The target is a bacterial antibiotic biosynthesis monooxygenase, with this sequence: MRIAKIEIAADYLDNYKAILKEEAAASVTLEPGVIAIFPMYQKENPTQIRLVEIYASQAAYQSHLKSPHFQHYKTATLKMVKSLKLVEMASLDPETMSDLFKKMK

The starting design is an 86-residue minibinder: SNEQKARDARKMKKLIAELLNLVAKMEFLQMRINQYQRMLAAGEGTGAERREARRKIREYKRMHAELKKQGAEVARQMMEISDRND

The two are predicted to dock like this:
Amino acid sequence: MRIAKIEIAADYLDNYKAILKEEAAASVTLEPGVIAIFPMYQKENPTQIRLVEIYASQAAYQSHLKSPHFQHYKTATLKMVKSLKLVEMASLDPETMSDLFKKMK
Amino acid sequence: SNEQKARDARKMKKLIAELLNLVAKMEFLQMRINQYQRMLAAGEGTGAERREARRKIREYKRMHAELKKQGAEVARQMMEISDRND
Repeated sequence: MRIAKIEIAADYLDNYKAILKEEAAASVTLEPGVIAIFPMYQKENPTQIRLVEIYASQAAYQSHLKSPHFQHYKTATLKMVKSLKLVEMASLDPETMSDLFKKMK
Repeated sequence: SNEQKARDARKMKKLIAELLNLVAKMEFLQMRINQYQRMLAAGEGTGAERREARRKIREYKRMHAELKKQGAEVARQMMEISDRND
């Protein structure tokens, strides 16, 4: 699980949100290893974007970074991002993640 | 303080577990929705069975949306802790 903290240049905010929405949808739909993405847009400070991201494994995360839709997002938003901070949260091991979702499916 | 950071770490761990449980339930509901949608698309089932399938899809979509709303609130609380510890 990862937390992304992103500051967006105000002039690009609407464009960034559209690109992020497309990327998040593609990631969850096309990559079984991308479990969930929760984007948060603060009303009082809308240029401060927050994401909670859940991946099935470290390998799933590495595969996501190489995906065409993520690479497109990175390229298209490069000039829009003023700052980026990634916070690694507790990672569940692959066996624990597999057992949790296998039982529910 | 170190005590506050320790409390925040324990709460974050609980929030992560809660979010993963909510997401697992959402994945299960989506799987059931997809199964019913495939049945209907294939033209399977009696008229009664197809009506029940459509009713189940609506019910599961409502439950999925509620779980997603709960997940978003858990994620917000996680972010509040993360921002506090920056």

The site is a largely nonpolar surface on the target's strands, with basic residues at one edge. From the binder's first helix, Met12, Ile16, Leu19, Leu20 and Val23 together cover target Met1, Ala36, Phe38, Ile54, Met89 and Leu92. From the second, Ala75, Met78 and Met79 meet an overlapping patch that includes target Met40 and Val52. Near the binder's C-terminus, Ser82, Asp83 and Asp86 make polar contacts with the basic edge, formed by target Lys5, Arg50 and Lys85.

All structures here are computed, so read each binding effect as a prediction, not a measurement. Each step ranks a variant against the working design, meaning the best design so far.

Step 1 is L19N, and predicted binding moves sharply downward. Binder Leu19 rests against target Phe38 and Ile54, whereas the asparagine variant has no reliable bound arrangement. Asparagine is close to leucine in size, but its amide needs hydrogen-bond partners, and these nonpolar side chains offer none. That mismatch is the likely cause, and Leu19 stays.

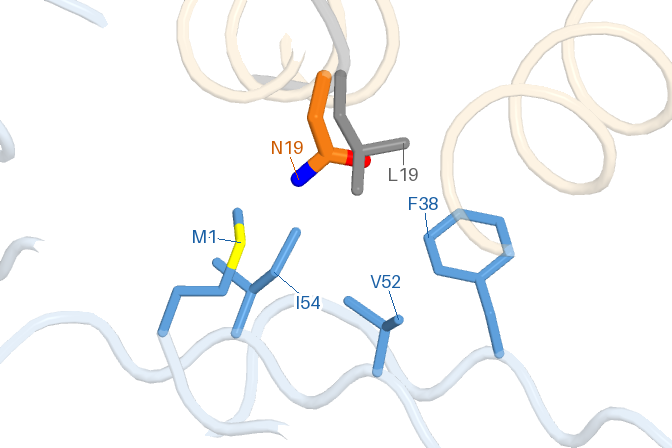
L19N laid onto the earlier design's pose near target Phe38 and Ile54, with the old side chain gray, the new one orange and target residues blue. These views use one predicted model apiece and draw its polar contacts as dashes; a bond that most other predictions lack is treated as absent in the text.

The thing to know about step 2, I16M/G71A, is that it leaves predicted binding about where it was. Binder Met16 keeps the isoleucine's contacts with target Met1 and Met89 and adds Ser91. Binder Ala71 settles against target Phe38, which glycine only grazed, and binder Leu19 picks up target Met1. Extra contact does not always bring a benefit, and neither substitution is kept.

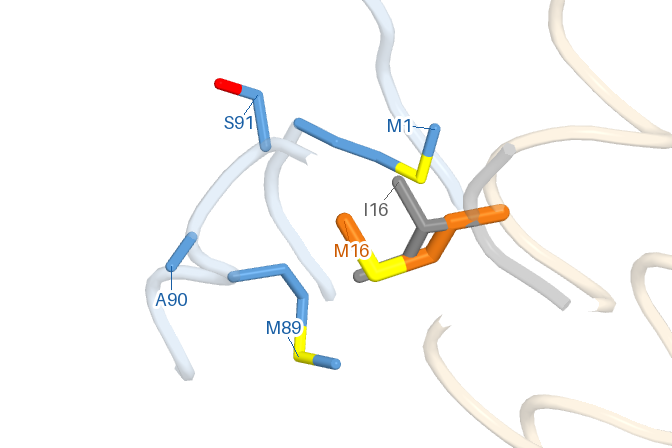
I16M beside target Met1, Met89 and Ser91.

Carrying L20Y in step 3, the binder is predicted to bind more strongly than the working design. Binder Leu20 touches target Met1, Ile54 and Leu92. Tyrosine retains these and reaches target Ser91, Met97 and Phe101, while binder Val23 also gains Phe101. The larger ring probably helps by spanning the space between the target's strands and its helical residues. L20Y enters the working design.

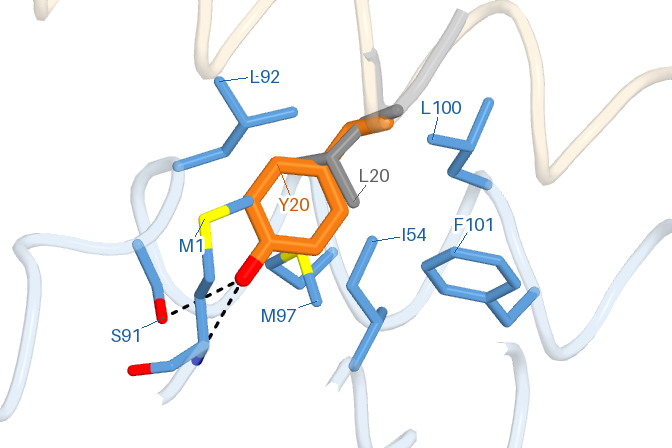
L20Y among target Met1, Ile54, Leu92, Met97 and Phe101.

Here is the call for step 4, F28I/G71N: predicted binding is far down. Beforehand, binder Phe28 lies on target Met104 and binder Gly71 just brushes target Phe38; afterward, the complex cannot be modelled with confidence. An amide beside Phe38 may be too bulky or too polar, or the ring at position 28 may be missed. The two effects cannot be separated, and both substitutions are dropped.

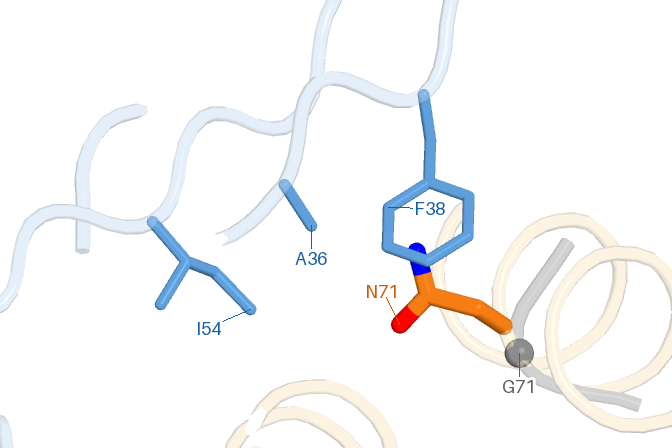
G71N superimposed on the earlier design's pose, near target Ala36, Phe38 and Ile54.

Step 5 brings E27L, and predicted affinity is greatly worsened. Binder Glu27 leans on target Ile35 and Phe101, so leucine might seem a natural match, yet the variant finds no convincing placement. The contacts do not explain this, although a glutamate can offer its methylene groups to a nonpolar surface while leaving its charge in water. Glu27 remains.

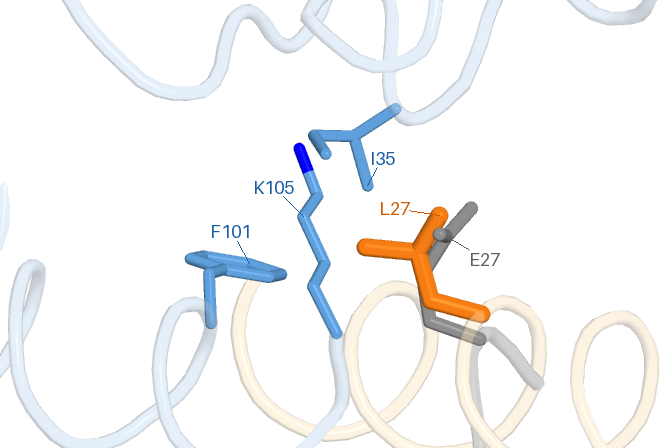
E27L laid onto the earlier design's pose, with target Ile35, Phe101 and Lys105.

Incorporating D83S in step 6 is expected to reduce affinity severely. Binder Asp83, at the end of the second helix, forms salt bridges with target Lys5 and Arg50. With serine there, the binding mode becomes uncertain. A short, neutral hydroxyl presumably cannot replace a carboxylate between positive charges, and the aspartate is retained.

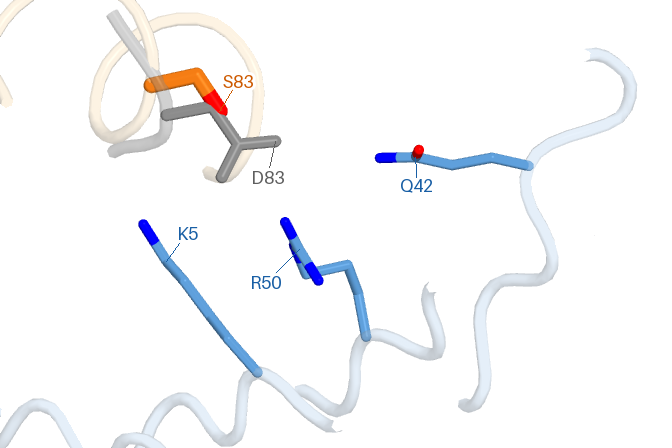
D83S superimposed on the earlier design's pose, facing target Lys5, Gln42 and Arg50.

For step 7, V23I, the direction of predicted binding is steeply downward. Binder Val23 is surrounded by target Ile35, Ala36, Phe38, Ile54 and Phe101. Isoleucine adds only one carbon, but no dependable complex emerges. The likely reading is that valine already fills this pocket, so even a conservative enlargement pushes the surfaces apart. Val23 stays.

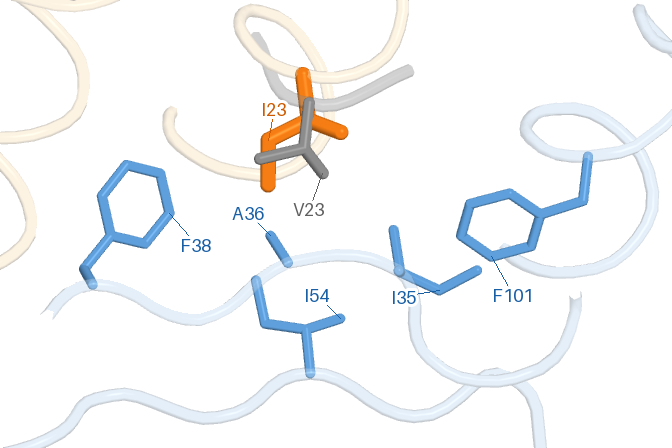
V23I among target Ile35, Ala36, Phe38, Ile54 and Phe101.

What matters about step 8, A72Y, is that it strengthens the modelled interaction. Binder Ala72, on the second helix, scarcely reaches target Phe38. Tyrosine lies across target Phe38, Pro39 and Met40. Aromatic rings pack well against all of these residue types, and this one probably buries strand surface that alanine left uncovered. A72Y joins L20Y in the working design.

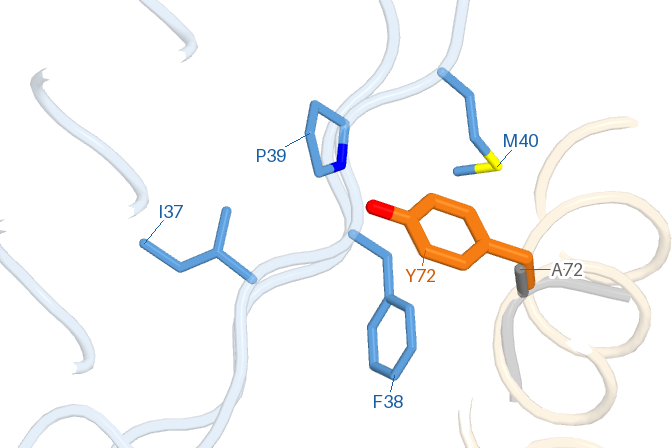
A72Y alongside target Phe38, Pro39 and Met40.

With I16Y/M79I in step 9, the binder is predicted to be much the same as the working design. Binder Tyr16 keeps target Met1 but trades Met89 for Ile54, Ser91 and Leu92. Binder Ile79 keeps target Arg50 and trades Ile3 for Met40 and Val52. Meanwhile, binder Leu19 and Tyr20 lose target Met1, and binder Val23 shifts from target Ile54 to Ile35. Gains and losses may cancel, and the pair is set aside.

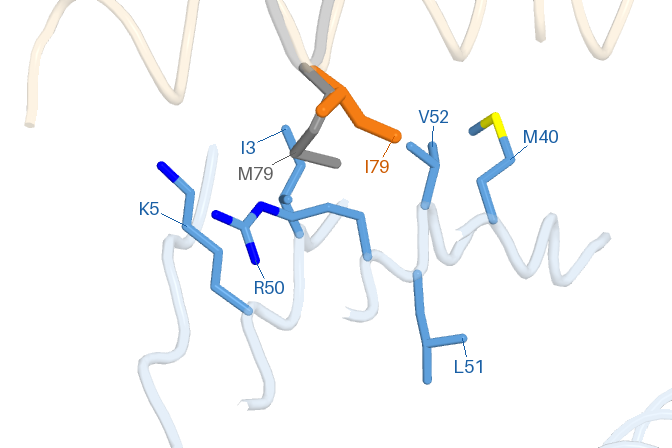
M79I near target Ile3, Met40, Arg50 and Val52.

The call for step 10, F28Y, is that predicted binding is flat. Either ring at binder position 28 sits against target Met104, and binder Ala24 now touches that methionine too. The added hydroxyl appears to contribute little, so the working design keeps Phe28.

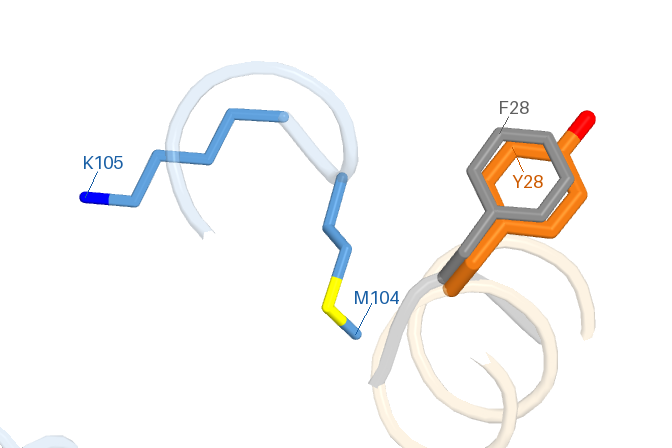
F28Y beside target Met104 and Lys105.

Step 11 introduces Y20H, and computed affinity is worsened. In the working design, binder Tyr20 contacts target Met1, Ile54, Leu92 and Met97. Histidine holds on to Ile54 and Leu92 but loses the methionines. Its smaller, more polar ring seems less suited to this nonpolar space and, like the original leucine, does not reach target Met97. Tyr20 is retained.

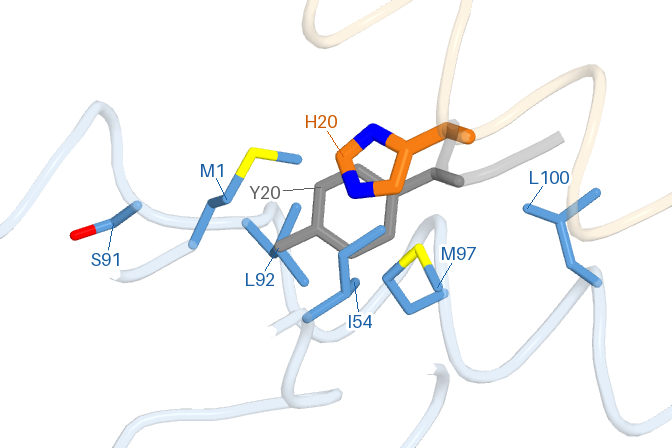
Y20H among target Met1, Ile54, Leu92 and Met97.

Putting in D83W at step 12 is predicted to cut affinity drastically. Binder Asp83 now has a hydrogen bond to target Gln42 as well as its salt bridges to Lys5 and Arg50. The tryptophan variant cannot be placed reliably. Since small serine and bulky tryptophan both fare badly, lost charge is a simpler explanation than size. Asp83 stays.

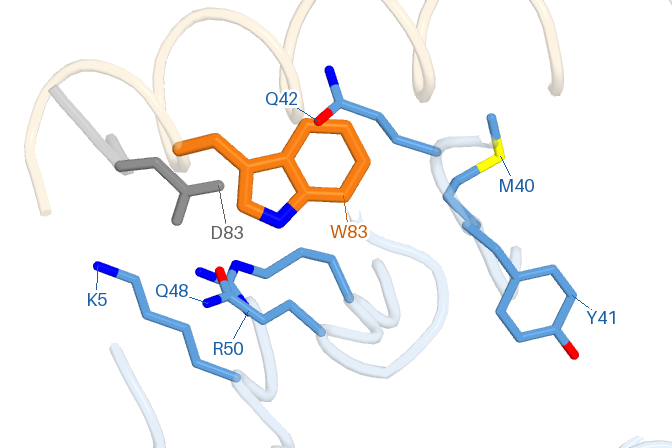
D83W near target Lys5, Gln42 and Arg50.

Step 13 is M78I/M79T, and predicted binding moves upward. Binder Ile78 touches target Met1, as the methionine did. Binder Thr79 keeps target Arg50 but gives up Ile3, and binder Leu19 loses target Met1. The contacts thus do not account for the gain. Shorter, branched side chains may have less freedom to lose on binding, but neither substitution can be credited alone. Both enter the working design.

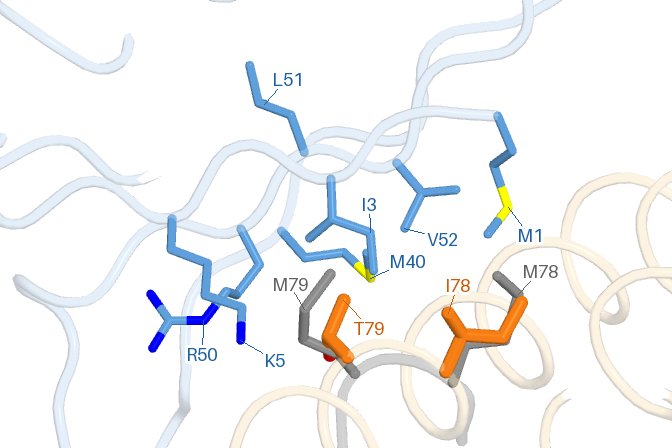
M78I/M79T with target Met1, Ile3, Met40 and Arg50.

The point about step 14, F28Y on this updated background, is that it leaves the predicted interaction essentially alone. Binder Phe28 rests on target Met104, while tyrosine only skims it. Together with step 10, this suggests that the exact closeness of the ring matters little. Phe28 again remains.

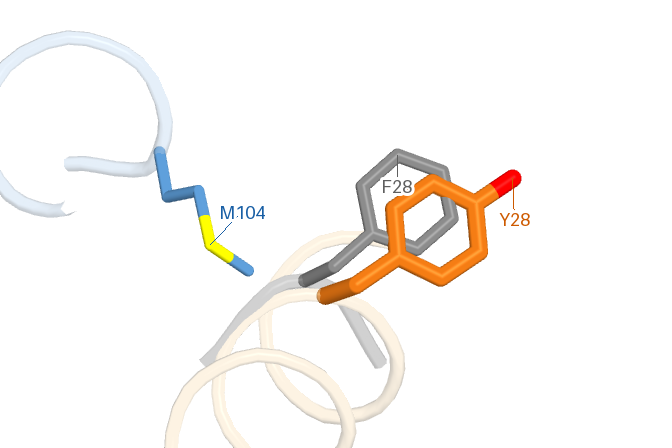
F28Y next to target Met104.

Carrying A24E in step 15, the binder is expected to bind about as well as the working design. Alanine and glutamate at binder position 24 both contact target Leu100. The longer side chain can probably turn its charge toward water, which would explain why it is tolerated beside a nonpolar residue. It is not carried forward.

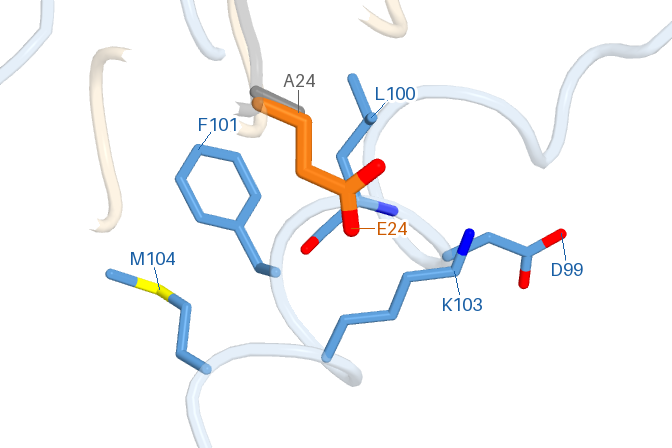
A24E near target Leu100, Lys103 and Met104.

Here is the call for step 16, M12H/D83E: predicted binding is down. Binder His12 still meets target Met89. Binder Glu83 keeps the salt bridge to target Arg50 but loses the links to Lys5 and Gln42. New packing of binder Leu19 on target Met1, and of binder Asp86 on target Lys5, does not compensate. Glutamate's extra length may misplace the charge, though the histidine could share the blame. Neither is kept.

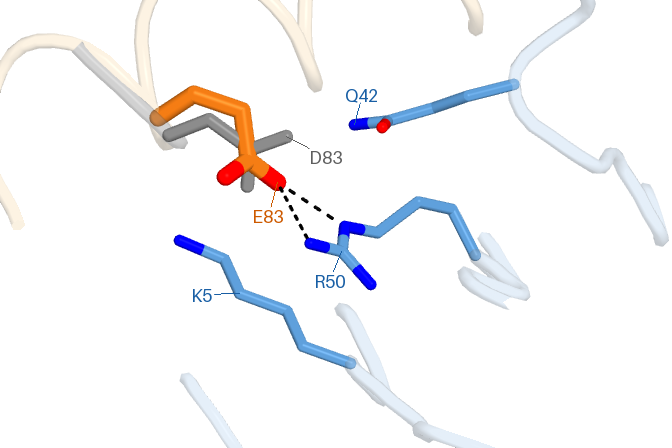
D83E facing target Lys5, Gln42 and Arg50.

Step 17 brings L19Q/D83T, and predicted affinity is much worsened. Binder Leu19 normally lies against target Phe38 and Ile54, while binder Asp83 engages target Lys5, Gln42 and Arg50. The variant yields no trustworthy bound structure. It puts an amide on a nonpolar patch and removes a charge from the basic edge, and steps 1 and 6 suggest that either change could be enough. Both are dropped.

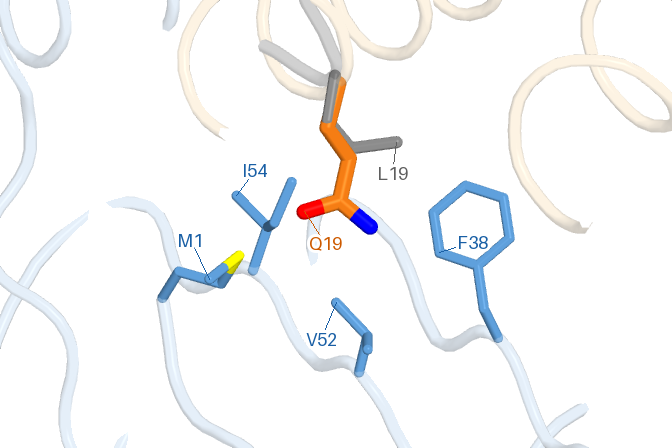
L19Q laid onto the earlier design's pose, near target Phe38, Val52 and Ile54.

The best design in the series carries L20Y/A72Y/M78I/M79T. It ranks far above the start in predicted binding, and its interface is modelled with confidence. Its sequence is: SNEQKARDARKMKKLIAELYNLVAKMEFLQMRINQYQRMLAAGEGTGAERREARRKIREYKRMHAELKKQGYEVARQITEISDRND

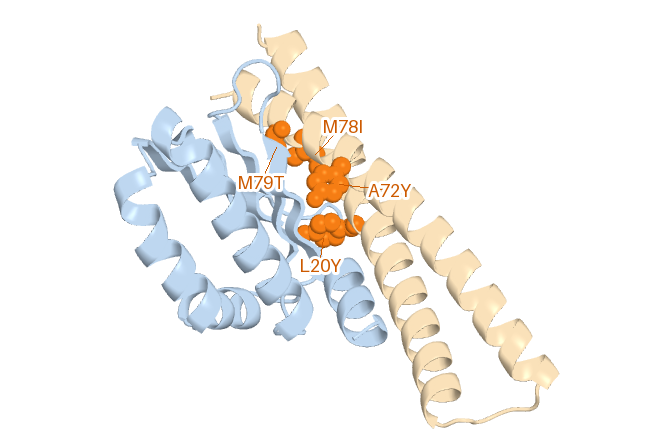
The whole final complex, with the target pale blue, the binder pale orange and the side chains that differ from the start as orange spheres.

The predictions favor a binder with a closely fitted nonpolar center over target Phe38 and Ile54. That means leucine at binder position 19 and valine at 23, with Ala75 meeting the same strand surface from the second helix. Tyrosines extend this center. Binder Tyr20 reaches target Met97 and, in the final model, hydrogen-bonds to the backbone of target Met1, while binder Tyr72 covers target Phe38, Pro39 and Met40.

At the basic edge, the predictions favor aspartate at binder position 83, paired with target Lys5 and Arg50 and accompanied by binder Ser82 and Asp86. Binder Ile78 and Thr79 are favored as a pair. There appears to be some latitude at binder position 16, and position 24 accepts glutamate just as 28 accepts tyrosine.

The changes to avoid in the binder, according to these models, are an amide at 19, extra bulk at 23, histidine in place of Tyr20, leucine in place of Glu27, the F28I/G71N combination, and loss of the negative charge at 83.